Client: Which surface does this nanobody cover on its target, a CspA-family cold shock protein from Tardiphaga?

Target: MSDNLTNDGTVFIDGIQAGPVFYWLTLVEETGSVIAEGCISASEELMLRIAASEQVKLQLDEGPTFSLEIEGGASGTRWIRLSKL

Starting nanobody: QVQLQESGGGLVQPGGSLRLSCAASGFTVITNPMGWFRQAPGKEREFVAASDFSEGSTNYADSVKGRFTISTDNAKNTVYLQMNSLNSGDTAVYYCAALVPDSGSYSGPGGKLYWGQGTQVTVSS

Folding the sequences together gives this model.
């Protein structure tokens, strides 16, 4: 059974703090590098920077940091996956 | 109560077509982010297509672009995935997902992710 996590988070691009997001995640129960999938919302500017970058990380609120990949969607809310660093 | 129910999966020959349906209840599909995902045996679940119908935007994974089309029937509150030119790499369980507002949230934008139970698509050689 997958848990859902919803909170504020911080995106880092190329190791530099880039800005805040909100996230909605479902934790993946299977083994492998992917740990969660779901959505983030952020300003349009930050979303464009995330989509254009290959070295994006998301720090969960008061929690660990994961590699972030944009999968789809539009506007200020996009589908993502998180993987172990 | 929010629910998502996929249907329309089945066995199809290479080069064939299939249309999947995701019937939604408890929210309106055209005003919420919707997505299609798939999981093949022994692989991680992967993104297929996403839409925000209210903004007229769609996105597709590179592996399905040009072959698959996401759409909606507002009267039926249903999202579709039209799959054309199918090949063995498309064999998977297909899931629909939605981000739906949750009035009980105390931090950030409210909402929760919902996933359907999946529908099997098998492309036989």
């Amino acid at each position: 059974m997958s848990d859902n996590l919803t909170n504020d988070g911080t995106v880092f691009i190329d190791g530099i703090q880039a800005g805040p997001v909100f996230y909605w995640l479902t934790l993946v129960e299977e083994t492998g590098s992917v740990i969660a999938e779901g959505c983030i919302s952020a300003s349009e500017e930050l979303m464009l920077r995330i989509a254009a970058s290959e070295q994006v990380k998301l720090q969960l609120d008061e929690g660990p940091t994961f590699s972030l990949e944009i999968e789809g969607g539009a506007s200020g809310t996009r589908w993502i996956r998180l993987s172990k660093l | 109560q929010v629910q998502l129910q996929e249907s329309g999966g089945g066995l199809v020959q290479p080069g064939g077509s299939l249309r999947l349906s995701c019937a939604a209840s408890g929210f309106t599909v055209i005003t919420n982010p919707m997505g299609w995902f798939r999981q093949a045996p022994g692989k991680e679940r992967e993104f297929v297509a996403a839409s925000d119908f209210s903004e007229g935007s769609t996105n597709y994974a590179d592996s399905v672009k040009g072959r698959f089309t996401i759409s909606t029937d507002n009267a039926k509150n249903t999202v579709y995935l039209q799959m054309n030119s199918l090949n063995s790499g498309d064999t998977a369980v297909y899931y629909c997902a939605a981000l739906v507002p949750d009035s009980g949230s105390y931090s950030g934008p409210g909402g929760k992710l919902y996933w359907g139970q999946g529908t099997q698509v098998t492309v036989s050689s």

Consultant: It covers a strand face bearing target F22, W24 and W79, plus nearby loops. The binder's CDR3 lies over these aromatics, CDR2 meets the target loop around G73, and framework E44 and R45 form salt bridges with target R81 and E37. Numbering is sequential along each chain, with no antibody scheme. All structures here are predicted, and the binding outcomes are computed from them, not measured.

Client: Each step edits the best nanobody so far, the parent. What about G35K+L113K?

Consultant: G35 in CDR1 grazes target W79, while L113 in CDR3 rests against target W24, L25, G38 and W79. The pair is a large predicted loss, with no reliable pose. Burying charges in this hydrophobic patch is probably costly.

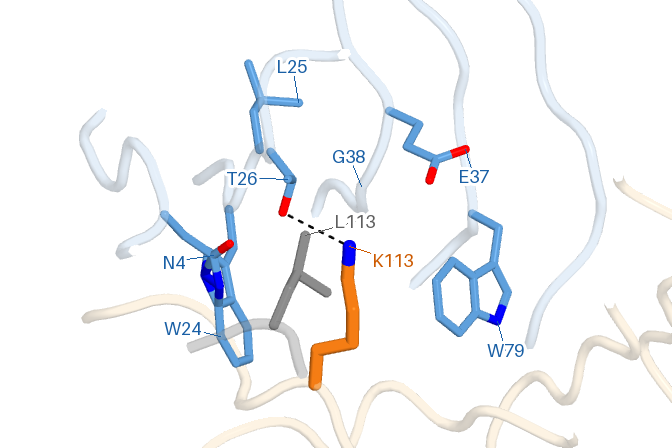
L113K near target W24 and W79, with the old side chain gray, the new orange and target residues blue. Dashes in these pictures mark polar contacts in a single prediction; the text goes by what most predictions agree on, which may be fewer bonds.

Client: And N32G+K112R?

Consultant: N32 in CDR1 has no lasting contact, and K112 in CDR3 touches target N4. This ranks higher and becomes the parent. R112 keeps that contact, G32 makes none, and binder L113 gains a backbone hydrogen bond to target N4. The loop may sit better, though neither edit can be credited alone.

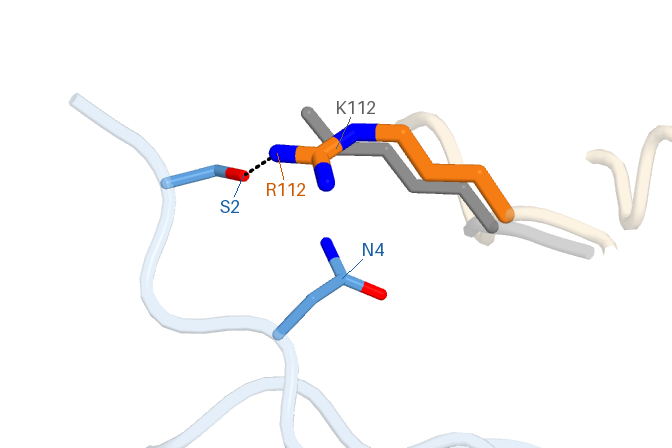
K112R beside target S2 and N4.

Client: How does A50V+Y106F fare?

Consultant: A50 in CDR2 brushes target G73 and W79; Y106 in CDR3 brushes target W24 and T77. The step is computed to be strongly unfavorable. V50 presses on target W79, F106 has no stable contact, and binder L113 loses target L25. Branched valine may crowd the interface.

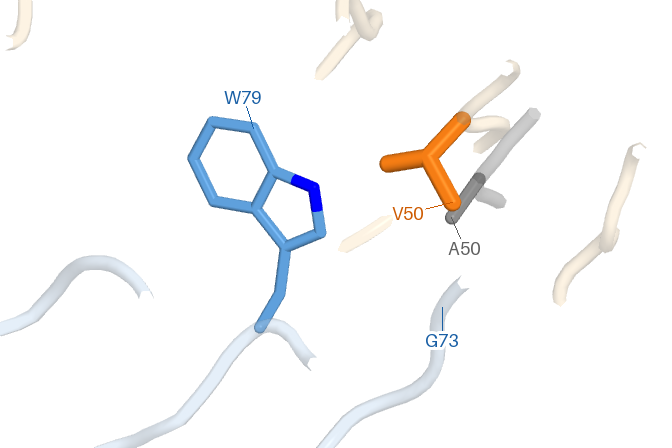
A50V with target G73 and W79.

Client: What happens with A97G+G111H?

Consultant: In CDR3, A97 sits against target W79 and G111 skims target W24. This ranks lower. H111 lies against W24 with a backbone hydrogen bond, and binder D52 and W115 pick up target A74 and W79. However, G97 hardly reaches W79, and binder R112 loses target N4. Those losses may outweigh the additions.

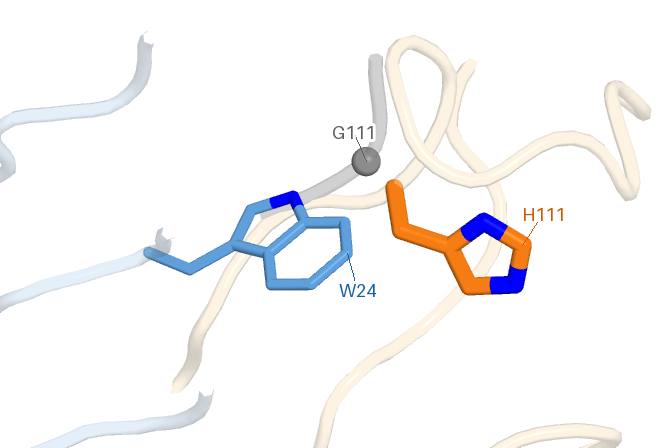
G111H next to target W24.

Client: And N59F+L99Y?

Consultant: N59 in CDR2 lies along target G72 and G73, hydrogen bonding to the latter's backbone. L99 in CDR3 contacts target W24 and C39. The pair is predicted to be very harmful, leaving no convincing pose. Phenylalanine cannot make that side-chain bond, and tyrosine may be too bulky.

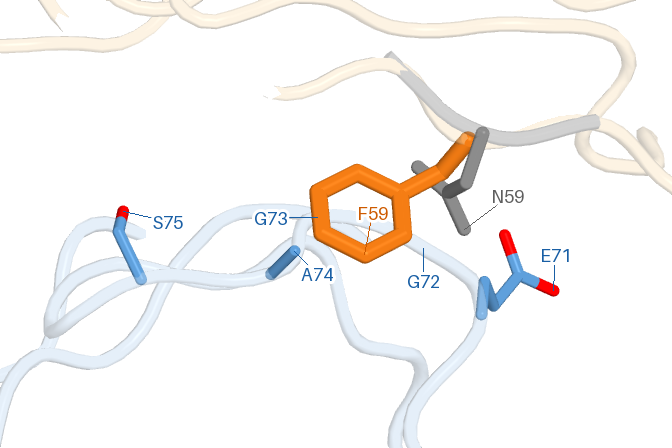
N59F overlaid on the parent's pose, near target G72 and G73.

Client: What about A50G+L113Y?

Consultant: A50 lightly touches target G73 and W79, while L113 fills the patch between target W24 and W79. A large predicted loss follows, and the binder's placement is uncertain. Tyrosine may not fit leucine's space, and glycine may loosen CDR2.

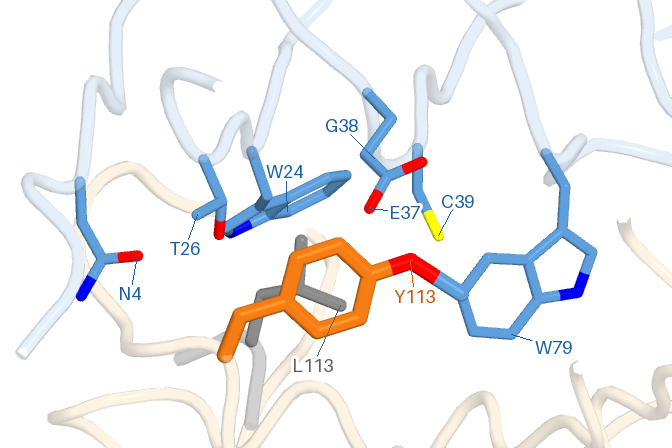
L113Y among target W24, G38 and W79.

Client: How about Y106F+G108A?

Consultant: Both CDR3 residues make only glancing contact, Y106 with target W24 and T77, G108 with target F22 and W24. The step is predicted to be harmless but no improvement, so the parent stays. F106 has no regular partner, and A108 just reaches F22. This tolerance suggests that A50V drives the earlier loss with Y106F.

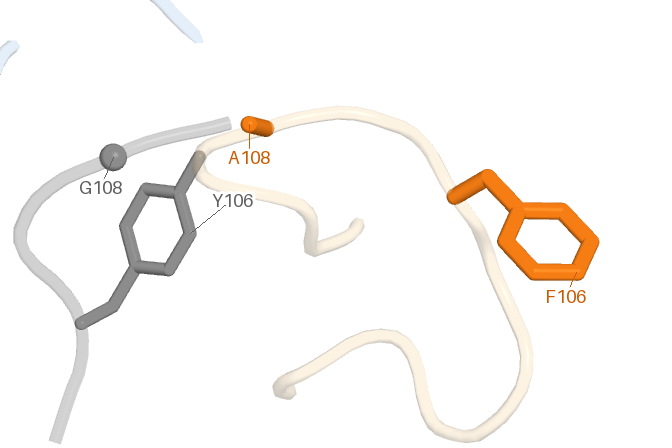
Y106F+G108A, with the parent overlaid on the new pose.

Client: And N59F+A98N?

Consultant: N59 bonds to the backbone of target G73, and A98 in CDR3 grazes target W79. The variant ranks far lower, without a dependable pose. Both steps containing N59F lose, which hints that its hydrogen bond matters, though neither isolates it.

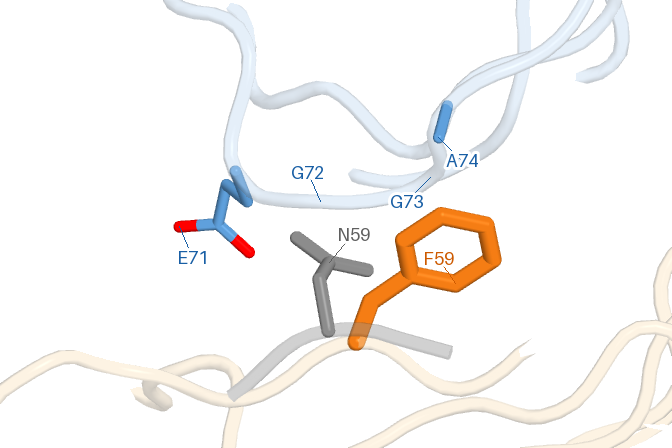
N59F overlaid on the parent's pose, beside target E71 through A74.

Client: What does L99F+R112K do?

Consultant: L99 nestles against target W24 and C39, and R112 meets target N4. This is computed to be highly unfavorable, and no clear pose emerges. As with tyrosine, a ring at binder position 99 may be too large, but undoing K112R could also contribute.

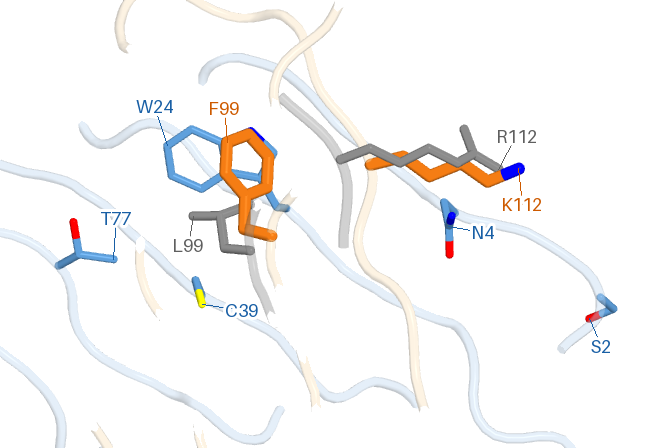
L99F+R112K near target N4, W24 and C39.

Client: And P109F+L113Y?

Consultant: P109 in CDR3 leans on target F22, and L113 on the patch around target W24 and W79. The result is a large predicted loss with unresolved contacts. L113Y is again a suspect, plausibly through crowding, although removing proline may also reshape the loop.

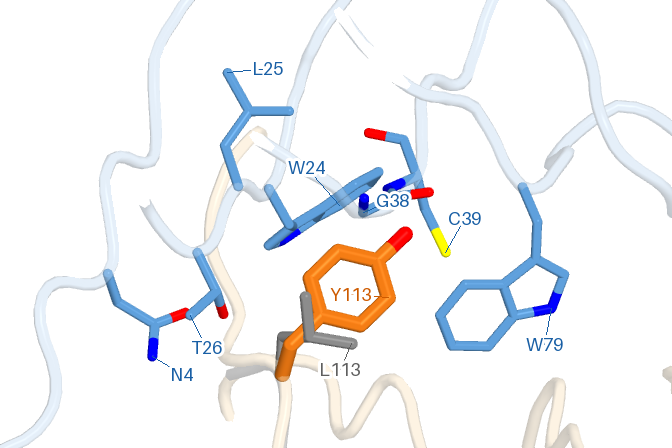
L113Y overlaid on the parent's pose, near target W24 and W79.

Client: How does P33M+A97W compare?

Consultant: P33 in CDR1 contacts target T77 and W79, and A97 also touches W79. The pair ranks much lower and cannot be placed reliably. Both small residues already reach that tryptophan, so larger ones probably lack room.

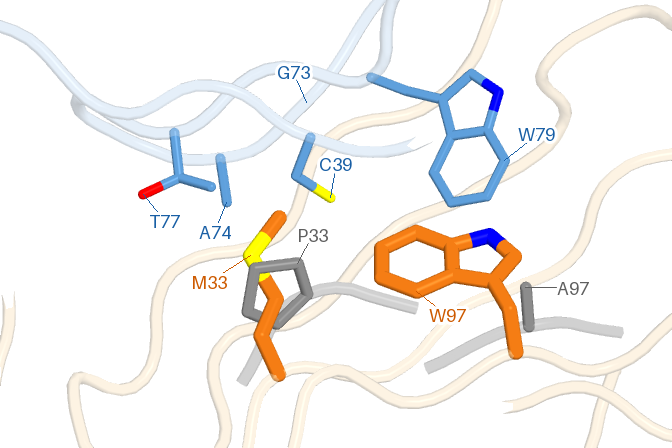
P33M+A97W around target T77 and W79.

Client: What about P109R+L113V?

Consultant: P109 touches target F22; L113 touches target W24, L25, G38 and W79, with a backbone bond to N4. This is a predicted gain, and both edits carry forward. R109 keeps F22 and adds a salt bridge to target D8 and a backbone hydrogen bond to W24. V113 retains only the two tryptophans. The new polar contacts may help while valine preserves the essential hydrophobic fit.

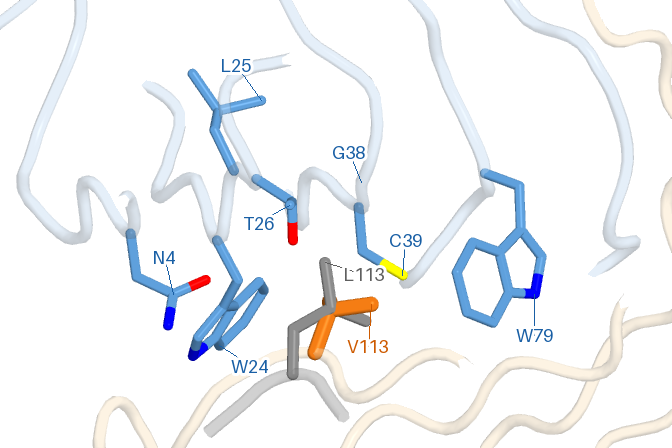
L113V among target W24, L25, G38 and W79.

Client: And P101F+R109Y?

Consultant: P101 in CDR3 has no consistent contact, while R109 engages target D8, F22 and W24. The step is computed to be favorable and gives the new parent. F101 lies against target W24, and Y109 gives up the salt bridge but touches target F22 and N7, hydrogen bonding to N7. Binder G108 replaces G110 in backbone bonding to W24. Added aromatic packing may more than repay the lost charge pair.

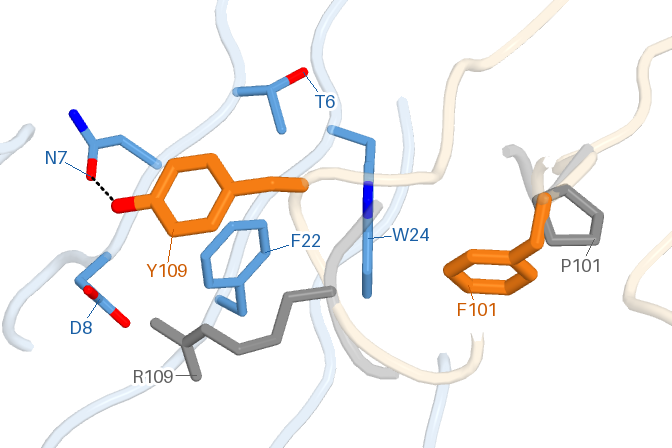
P101F+R109Y near target N7, F22 and W24, with the parent overlaid on the new pose.

Client: What comes of F101V+V113N?

Consultant: F101 and V113 both contact target W24, and V113 also meets target W79. The change is predicted to be very harmful, with no trustworthy pose. Valine may be too short at 101, and asparagine too polar at 113.

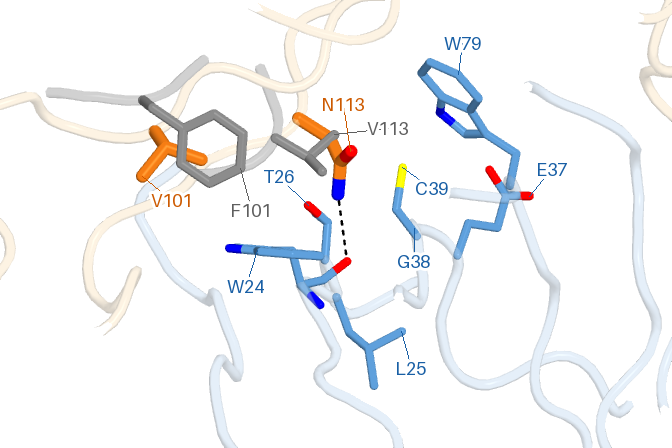
F101V+V113N near target W24 and W79.

Client: And T31G+E55D?

Consultant: T31 in CDR1 makes no persistent contact, and E55 in CDR2 only skims target S75. The ranking is essentially unchanged, so the parent stays. G31 remains free and D55 still skims S75, suggesting that both positions are peripheral.

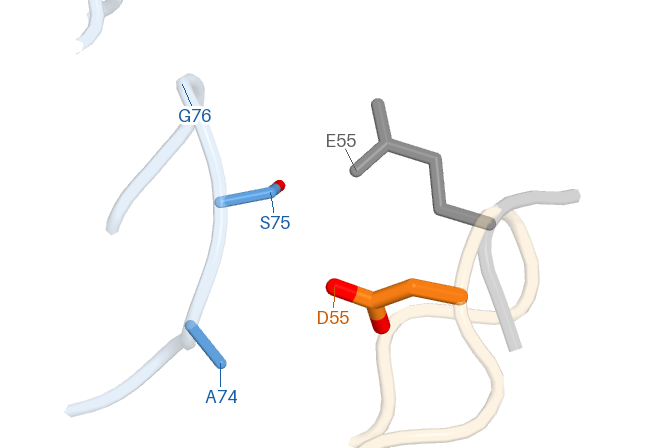
E55D beside target A74, S75 and G76.

Client: How about G111A+R112F?

Consultant: In this parent, G111 brushes target T6 and W24, and R112 brushes target N4 and W24. It is a large predicted loss, with no settled pose. Such light contacts do not explain it; the loop's shape may depend on these residues.

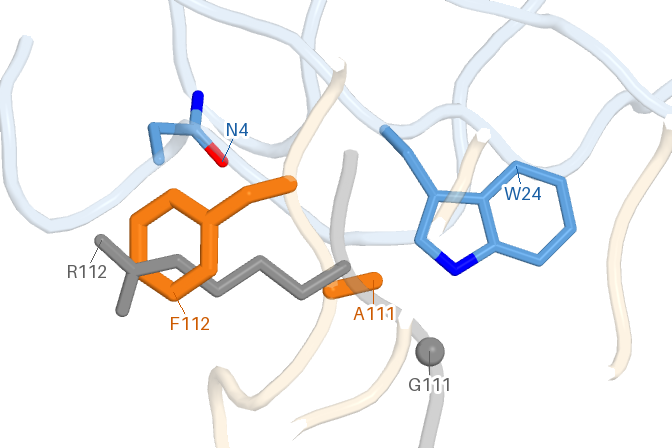
G111A+R112F with target N4 and W24.

Client: And G35Q+Y109F?

Consultant: G35 grazes target W79, while Y109 touches target F22 and hydrogen bonds to target N7. The variant ranks far lower, and its pose is uncertain. Glutamine may crowd W79, as lysine might at the same position, and phenylalanine lacks tyrosine's hydrogen-bonding hydroxyl. Either could be responsible.

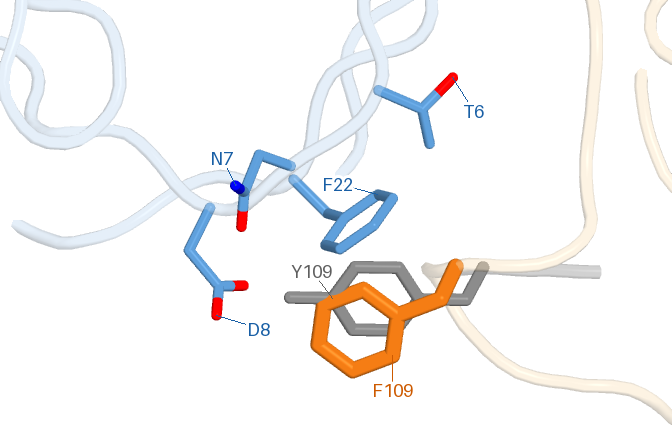
Y109F near target N7, D8 and F22.

Client: Which design is best overall?

Consultant: The one carrying N32G+P101F+P109Y+K112R+L113V, which ranks far higher than the start and has a confidently predicted interface.

Its sequence: QVQLQESGGGLVQPGGSLRLSCAASGFTVITGPMGWFRQAPGKEREFVAASDFSEGSTNYADSVKGRFTISTDNAKNTVYLQMNSLNSGDTAVYYCAALVFDSGSYSGYGGRVYWGQGTQVTVSS

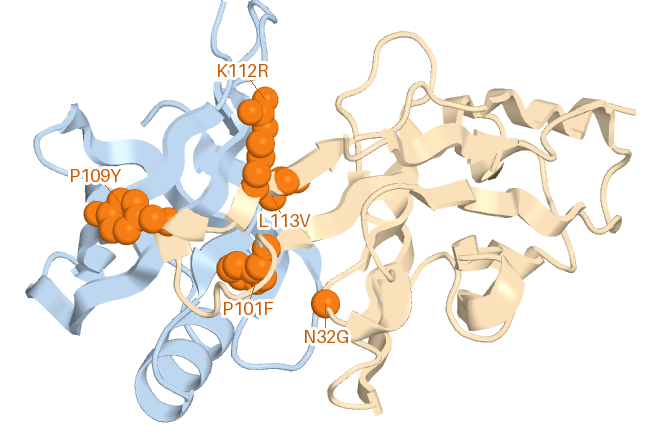
The final complex, target pale blue and binder pale orange, with side chains that differ from the start as orange spheres.

Client: So what does this target want from a binder?

Consultant: The predictions favor snug hydrophobic cover for its tryptophans: binder P33, F37 and A97 on target W79, binder L99 and F101 on target W24, and a compact aliphatic residue at binder 113 touching both. At binder 109 they favor tyrosine or arginine, which reach target F22 while making a polar contact nearby.

Around that core, the favored designs keep binder N59 bonded to the backbone of target G73, binder F47 against target E71 and G72, binder W115 bonded to target T26, and the salt bridges from binder E44 and R45 to target R81 and E37.

Because the edits come in pairs, advice on single positions is an inference. The predictions argue against enlarging binder 33, 35, 50 or 97, placing aromatics at 59, 99 or 113, and putting charged or polar side chains at 113. Trimming 50 or 97 to glycine also accompanies predicted losses, so close size matching around target W79 seems to count for more than extra bulk.